# An antibody Fv against a Geothermobacter antitoxin domain

The starting design is an antibody Fv that rests mainly on its heavy chain against a largely helical surface, with the light chain touching one edge. Its target is the antitoxin Xre/MbcA/ParS-like toxin-binding domain-containing protein of Geothermobacter hydrogeniphilus. Every structure and every effect on binding described here comes from computation, with no experiment behind it.

Target sequence: MPDCHSALPDIDLHDVESRCRLAKMIMRLFDHWRLPVRDQAVLLGLSPKSGTTIARYRAGRPFADRQDLLGRAGHLLGIHQALRSIFPHNIELAYRWVSQPNKQFGNTAPIEIMKQGYEGLLRIRRHLELEAP

Starting design: VH: EVQLVESGGGLVQPGGSLRLSCAASGFTLTFYFMHWVRQAPGKGLEWVASINDDGGDISYADSVKGRFTISADTSKNTAYLQMNSLRAEDTAVYYCARPLSVLMVRGLAYWGQGTLVTVSS VL: DIQMTQSPSSLSASVGDRVTITCRASQSIGNYLAWYQQKPGKAPKLLIYSASKLQSGVPSRFSGSRSGTDFTLTISSLQPEDFATYYCQQGQDFDDFLFTFGQGTKVEIK

Modelled complex:
Amino acid sequence: MPDCHSALPDIDLHDVESRCRLAKMIMRLFDHWRLPVRDQAVLLGLSPKSGTTIARYRAGRPFADRQDLLGRAGHLLGIHQALRSIFPHNIELAYRWVSQPNKQFGNTAPIEIMKQGYEGLLRIRRHLELEAP
Amino acid sequence: EVQLVESGGGLVQPGGSLRLSCAASGFTLTFYFMHWVRQAPGKGLEWVASINDDGGDISYADSVKGRFTISADTSKNTAYLQMNSLRAEDTAVYYCARPLSVLMVRGLAYWGQGTLVTVSS
Amino acid sequence: DIQMTQSPSSLSASVGDRVTITCRASQSIGNYLAWYQQKPGKAPKLLIYSASKLQSGVPSRFSGSRSGTDFTLTISSLQPEDFATYYCQQGQDFDDFLFTFGQGTKVEIK
């Protein structure tokens, strides 16, 4: 809760321009994570076949003003912020972390847990926040 | 509490160079834009340069393009302004500033105390 | 580049007066305008962002409004602590980092 507040709570997400910028930030994060479009869609709570919707966000469409979507976006930003606290000197390691098989998750890449739903995003975020100094 | 502390100002001769630092505390630079804004003695505010955390979005005022370089080092939680080929008109207090939130580029809610740069023979 | 024309350059007012300061943008900037207050020897303080949104901790006597490319900062009843210089600042859109400050308006005691 406090970390979600620190990422998004100063922002009026009823505001269309803020949702456009949030979408751009998330799309850029997905590029750094090198995610296929189907994973991008699933992380946002969309069908893995929602490539057209993903393309529209990349083209500047605002995220819809929906609590689930905006909450997922906040957790995605929070995950990266926590990774940067854990890996302050190696941004490439922070970007690769979500896709690397990880013994703490049974040799499963954390992205596969994040894709299970909203609860999976929260689980990974909480794990990282406990690891962060 | 969010704090920004500028350093590296001083007296320098025309044509000289100076590097300013903006040390951030109370937050990490991740996802934030950082800005340099200057104010010549008795004059108004002039935006100088902006950078996001990964250096993918950098902008400069026309008056400093080619002479100044903004950078950010998230591992040190510090932004920098490298100033080369300094001129008398670059004399100013230099502020670093941060927007209210990670989603804002404008609306500079947090400012440092400023560091004075004097360019004089 | 977007030019910001701020007026007046200075004004004299008494405590209790209604004060209005304007900025005109040379082209449309939507609601991407902020207002700052600066006192001598201090860093600027954000008052208003997104044209009309009041920053936390700023007294409600301050308000911002927009009509087309004309932006207004209003102080409904001037207080002694409001004697300062005020600046507007624009940003064009999400992808542009063109920052332009107005030249400032000094509000002085009459």

Numbering runs sequentially along each chain, and binder residues are labelled heavy or light. In CDR-H1, heavy F31 lies against target M25, L77, H80 and Q81. In CDR-H3, heavy L103 nestles among target I11, R21, L22 and M25. Heavy D54 and D57 in CDR-H2 form salt bridges with target R28, while light Y32 and F94 meet target E17 and C20. Each trial is compared with the parent sequence, meaning the best design so far.

## CDR-H3 and CDR-H2

What happens when heavy L100R and heavy V105E are made together in CDR-H3? Predicted binding is much weaker. In the parent sequence, heavy L100 only grazes target D10, and heavy V105 grazes target R21. The new charges look complementary to those neighbours, yet the variant has no reliable pose. The loop may need these hydrophobic residues to hold its shape, though the effects of the two substitutions cannot be separated.

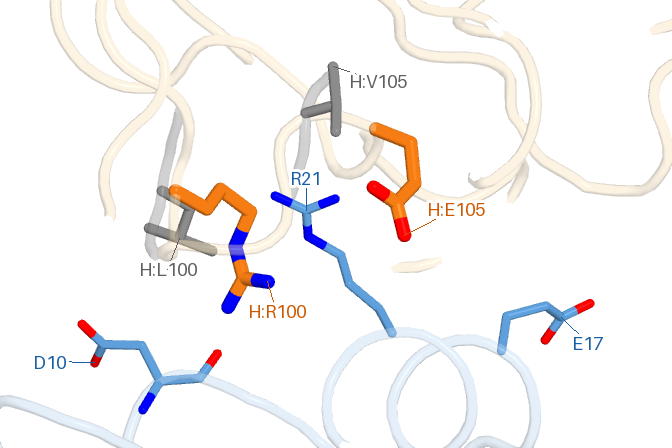
Heavy L100R and V105E near target D10, E17 and R21, laid onto the parent pose, with old side chains gray, new ones orange and target residues blue. These views use one predicted model apiece and draw its polar contacts as dashes; the text goes by what most predictions agree on, which may be fewer bonds.

How does heavy V105Y fare on its own? Predicted affinity is lower. The valine's light touch on target R21 gives way to a complex too uncertain to read. Both replacements tried here are larger and more polar than valine, which suggests that a compact hydrophobic side chain fits best.

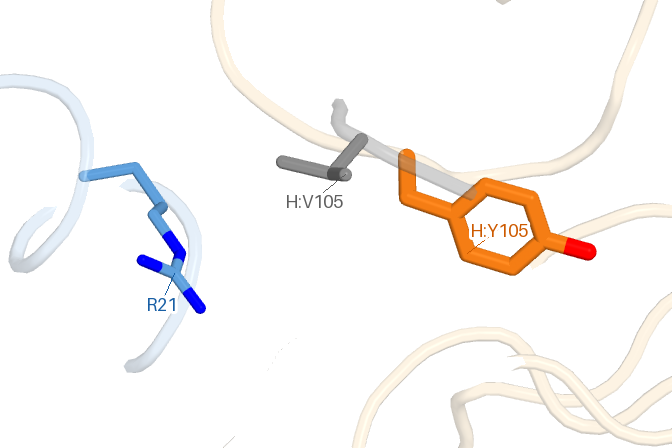
Heavy V105Y beside target R21.

What does heavy D57Y do in CDR-H2? It makes predicted binding far weaker. The aspartate forms a salt bridge with target R28, and with tyrosine no dependable pose emerges. A neutral ring cannot replace that charge pairing, which probably helps anchor the loop. The starting design remains the parent sequence.

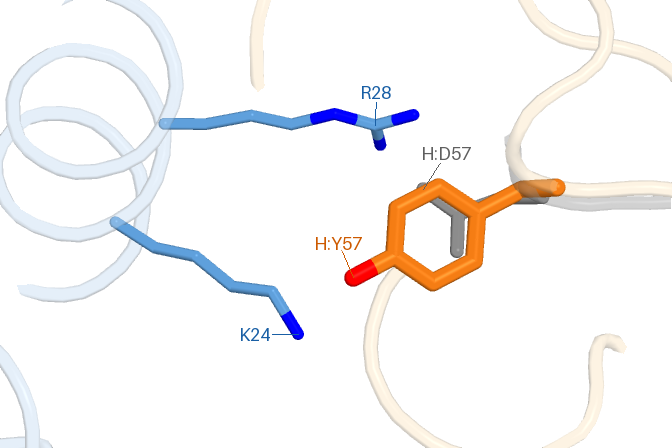
Heavy D57Y near target K24 and R28, laid onto the parent pose.

## CDR-H1 and CDR-H3

What follows from pairing heavy T30V in CDR-H1 with heavy S101N in CDR-H3? Predicted binding is stronger, and both substitutions are carried forward. Heavy T30 rests on target Q81. Valine keeps that contact, adds a backbone hydrogen bond to it and reaches target R84. Heavy N101 lies against target I11, as the serine did.

The pose also shifts. Heavy D53 gains a salt bridge with target R84 and heavy L103 reaches target S18, while heavy S75 leaves target H89 and heavy V102 loses its backbone hydrogen bond to target R21. The new seating may explain the gain, but this trial cannot assign it to either substitution.

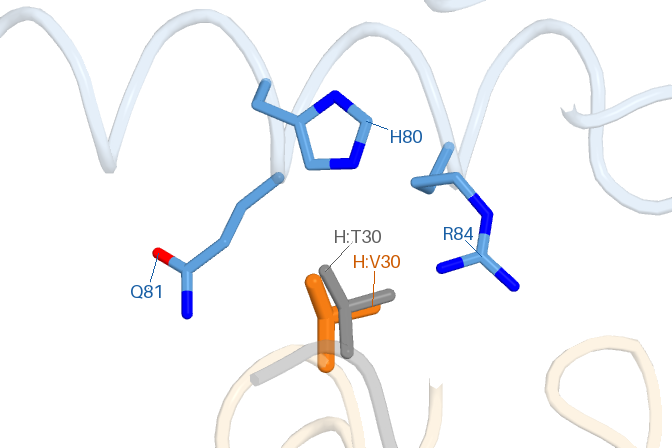
Heavy T30V with target H80, Q81 and R84.

What is the effect of heavy R106Y in CDR-H3? Predicted affinity is higher, and the tyrosine joins the parent sequence. Neither side chain holds a steady contact with the target, so the effect appears indirect. Light D93 gains a salt bridge with target K24, while heavy V102 loses its packing against target M25. Removing a positive charge near target R21 might ease repulsion, or tyrosine might support the loop better.

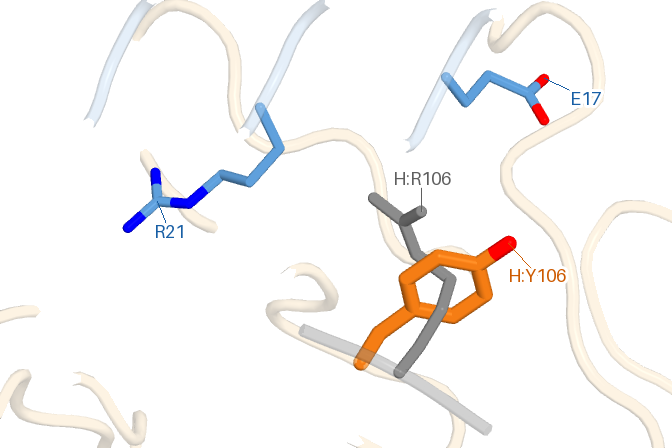
Heavy R106Y near target E17 and R21.

## Around target I11, E17 and R21

How does the design respond to heavy F33M in CDR-H1 with light Y32G in CDR-L1? Predicted binding is weaker. Methionine brushes target R21 much as phenylalanine does, but glycine gives up the tyrosine's packing on target E17. Light S50 also loses its hydrogen bond to target E17, light D93 its bridge to target K24, and heavy D54 its bond to target H32. Heavy V30 and F31 gain contacts with target Q81, and heavy D54 pairs with target R84. The loosened light-chain edge is a plausible cause, although neither substitution is tested alone.

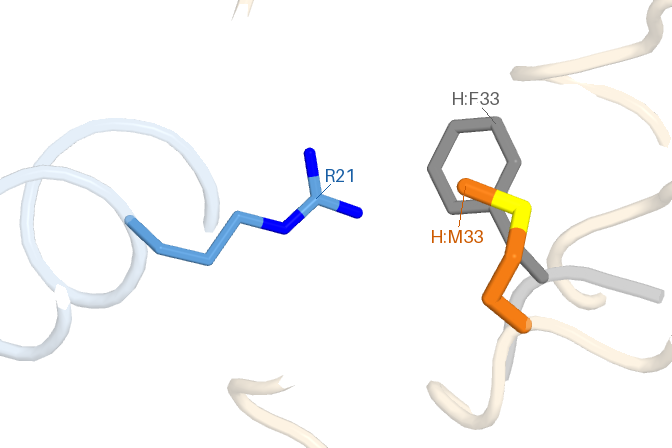
Heavy F33M beside target R21.

What comes of heavy V102T in CDR-H3? Predicted affinity is far lower. The valine only skims target I11 and M25, yet the threonine variant has no trustworthy pose. Threonine has nearly the same shape, with a hydroxyl in place of a methyl, so the likely cost is a polar group in hydrophobic surroundings.

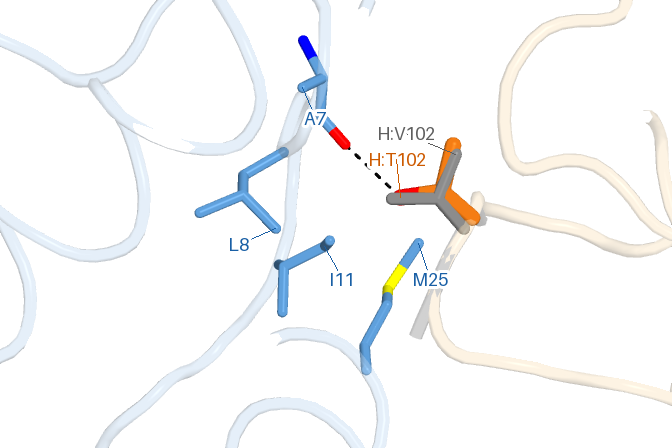
Heavy V102T among target A7, L8, I11 and M25.

And light N31Y, in CDR-L1? The result is weaker predicted binding. Asparagine and tyrosine both make only glancing contact with target E17, and the bridge from light D93 to target K24 disappears. The ring adds no packing and may disturb the neighbouring loop. The parent sequence stays as it is.

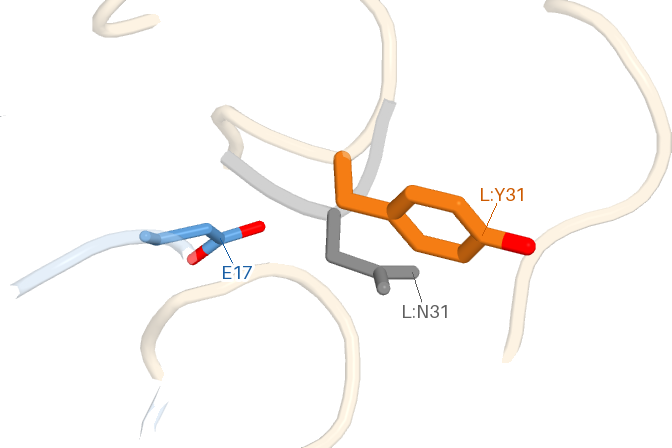
Light N31Y beside target E17.

## The heavy loops and CDR-L3

What do heavy F33W in CDR-H1 and heavy D54L in CDR-H2 do together? Predicted binding is much weaker. Tryptophan loses the phenylalanine's faint contact with target R21. Heavy D54 hydrogen-bonds to target H32 and Y95 in the parent sequence; leucine reaches both through its backbone and packs against target M25, L29 and H80. Heavy D53 and G55 add backbone bonds, and heavy F31 reaches target Q81.

However, heavy T74 loses its hydrogen bond to target R84, heavy L103 leaves target M25, and heavy V105 leaves target R21. Gains around CDR-H2 seem to come at the expense of CDR-H3, though either substitution could be responsible.

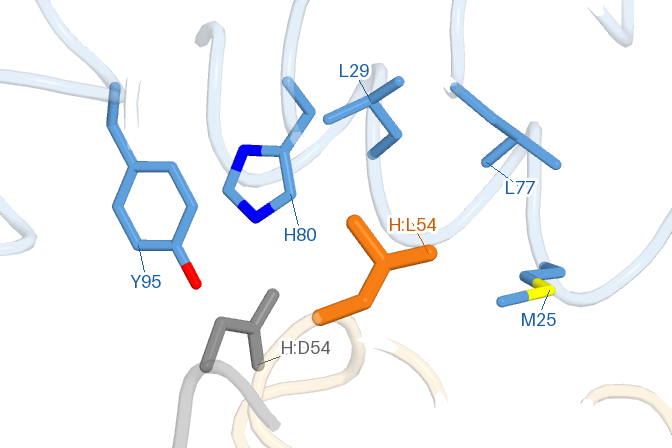
Heavy D54L with target M25, L29, L77, H80 and Y95, the parent laid onto the new pose.

What about heavy V30W in CDR-H1 combined with light D93Y in CDR-L3? Predicted affinity is much lower. In the parent sequence, heavy V30 sits against target Q81 and R84, and light D93 forms salt bridges with target R21 and K24. The variant cannot be placed with confidence. Crowding by tryptophan, loss of the acidic partner, or both could account for this.

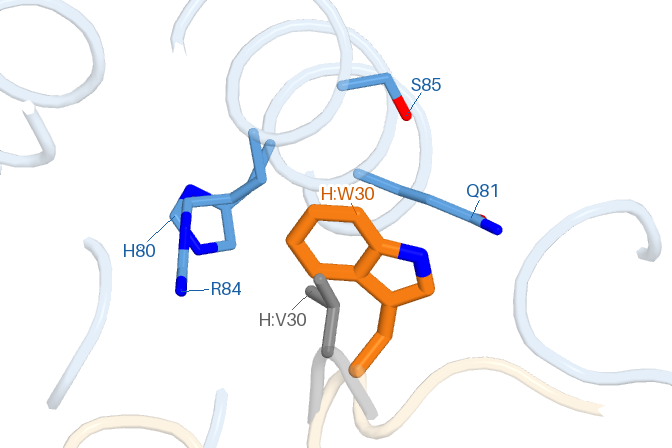
Heavy V30W near target H80, Q81, R84 and S85.

What happens when heavy N101S restores the original serine in CDR-H3? Predicted binding is weaker, so asparagine stays. Both residues lie against target I11. With serine, heavy F31 reaches target Q81 and heavy V102 reaches target M25, but light D93 loses its bridge to target K24. This isolates a benefit of asparagine in the current parent sequence, although its own contacts do not explain why.

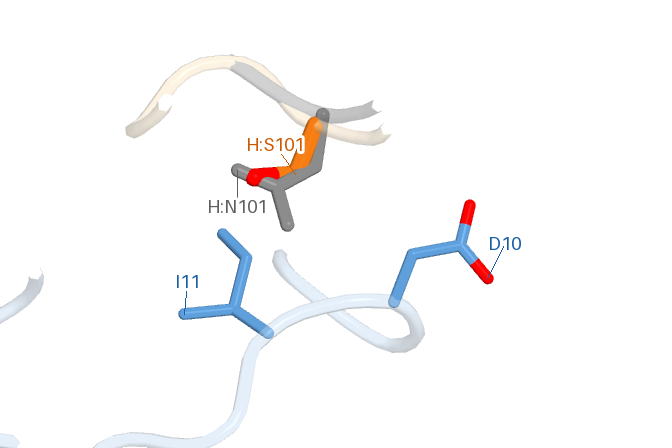
Heavy N101S beside target D10 and I11.

How does heavy F31V in CDR-H1 turn out? Predicted affinity is far lower. The phenylalanine covers target M25, L77 and H80, whereas valine touches only target Q81. Heavy D54 also trades its hydrogen bonds with target H32 and Y95 for one with target H80. Valine is hydrophobic too, but apparently too short to fill this patch.

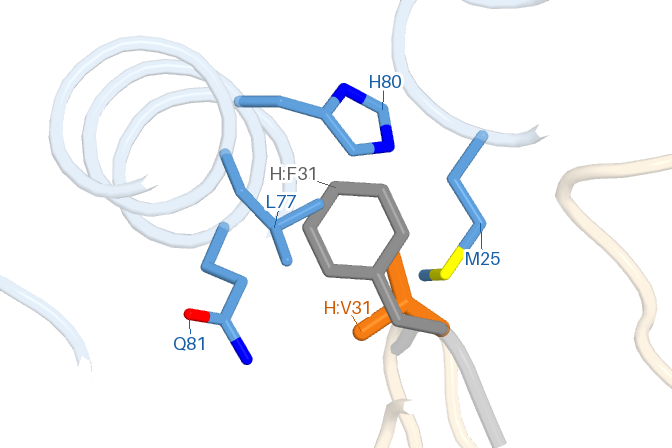
Heavy F31V with target M25, L77, H80 and Q81.

## Around target K24 and R28

What does heavy G55L bring about in CDR-H2? Predicted binding is much stronger, and this variant becomes the parent sequence. Glycine has no steady target contact. Leucine packs against target M25 and R28, and its backbone hydrogen-bonds to target R28 and H32. Heavy D54 moves from target H32 and Y95 to pack on and hydrogen-bond with target H80, while heavy F31 reaches target Q81. Leucine probably fills unused space beside the methionine and the arginine's nonpolar stem.

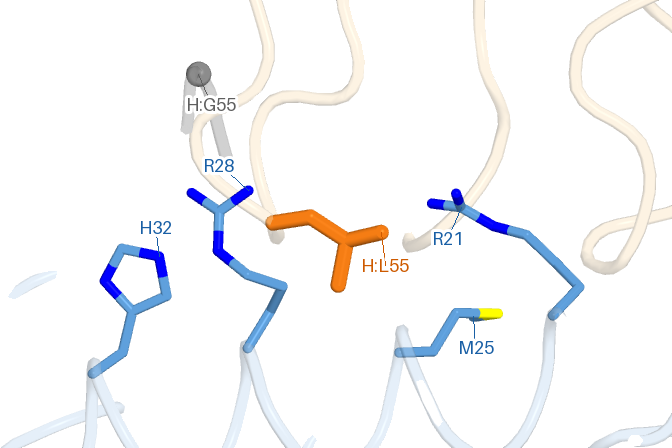
Heavy G55L with target R21, M25, R28 and H32, the parent laid onto the new pose.

What is the effect of light F94E in CDR-L3? Predicted affinity is about the same, and the substitution is not kept. Phenylalanine now rests on target K24, while glutamate finds no steady partner despite that nearby positive charge. Heavy L103 also loses its packing on target R21. The ring's contact seems to contribute little.

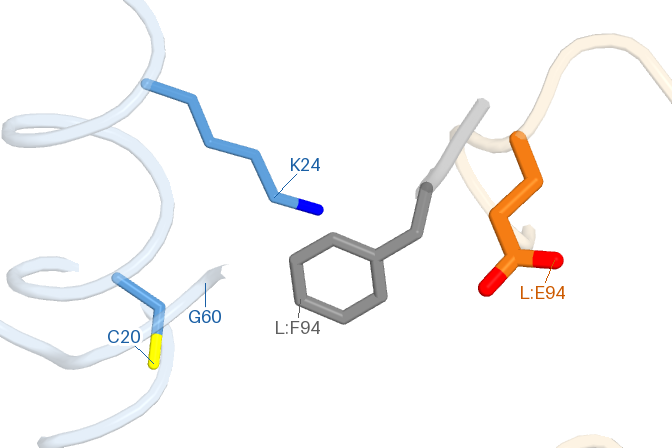
Light F94E near target C20, K24 and G60.

## The whole interface

The best design carries heavy T30V, G55L, S101N and R106Y with an unchanged light chain. Its predicted binding is much stronger than that of the starting design, and its interface is modelled with confidence.

Final design: VH: EVQLVESGGGLVQPGGSLRLSCAASGFTLVFYFMHWVRQAPGKGLEWVASINDDLGDISYADSVKGRFTISADTSKNTAYLQMNSLRAEDTAVYYCARPLNVLMVYGLAYWGQGTLVTVSS VL: DIQMTQSPSSLSASVGDRVTITCRASQSIGNYLAWYQQKPGKAPKLLIYSASKLQSGVPSRFSGSRSGTDFTLTISSLQPEDFATYYCQQGQDFDDFLFTFGQGTKVEIK

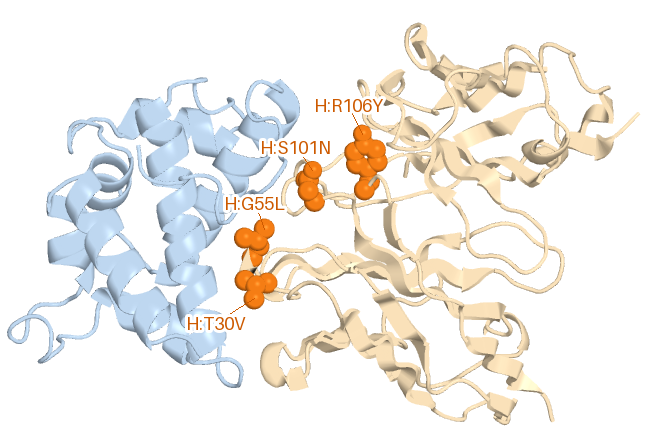
The final complex, with the target pale blue, the binder pale orange and side chains that differ from the start as orange spheres.

The predictions favor hydrophobic cover around target M25: a large ring at heavy 31 reaching target L77 and H80, and leucine at heavy 55 reaching target R28. Heavy L103, never varied, extends that cover over target L8, I11 and L22. Beside it, valine is preferred at heavy 102 and 105, asparagine at heavy 101 and tyrosine at heavy 106.

Around this core, the predictions favor acidic partners for the target's arginines, most clearly heavy D57 for target R28. Heavy D53 and D54 pair with target R84, where heavy V30 also packs, and framework residues heavy T74 and S75 extend the interface to target P88 and H89. Light Y32, S50, K53 and D93 hold the edge at target D15, E17 and K24, while light 94 tolerates glutamate.

The changes to avoid, by these predictions, are shrinking heavy F31, removing the charge of heavy D57, making the CDR-H3 valines polar, and adding a bulky ring at heavy 105 or light 31.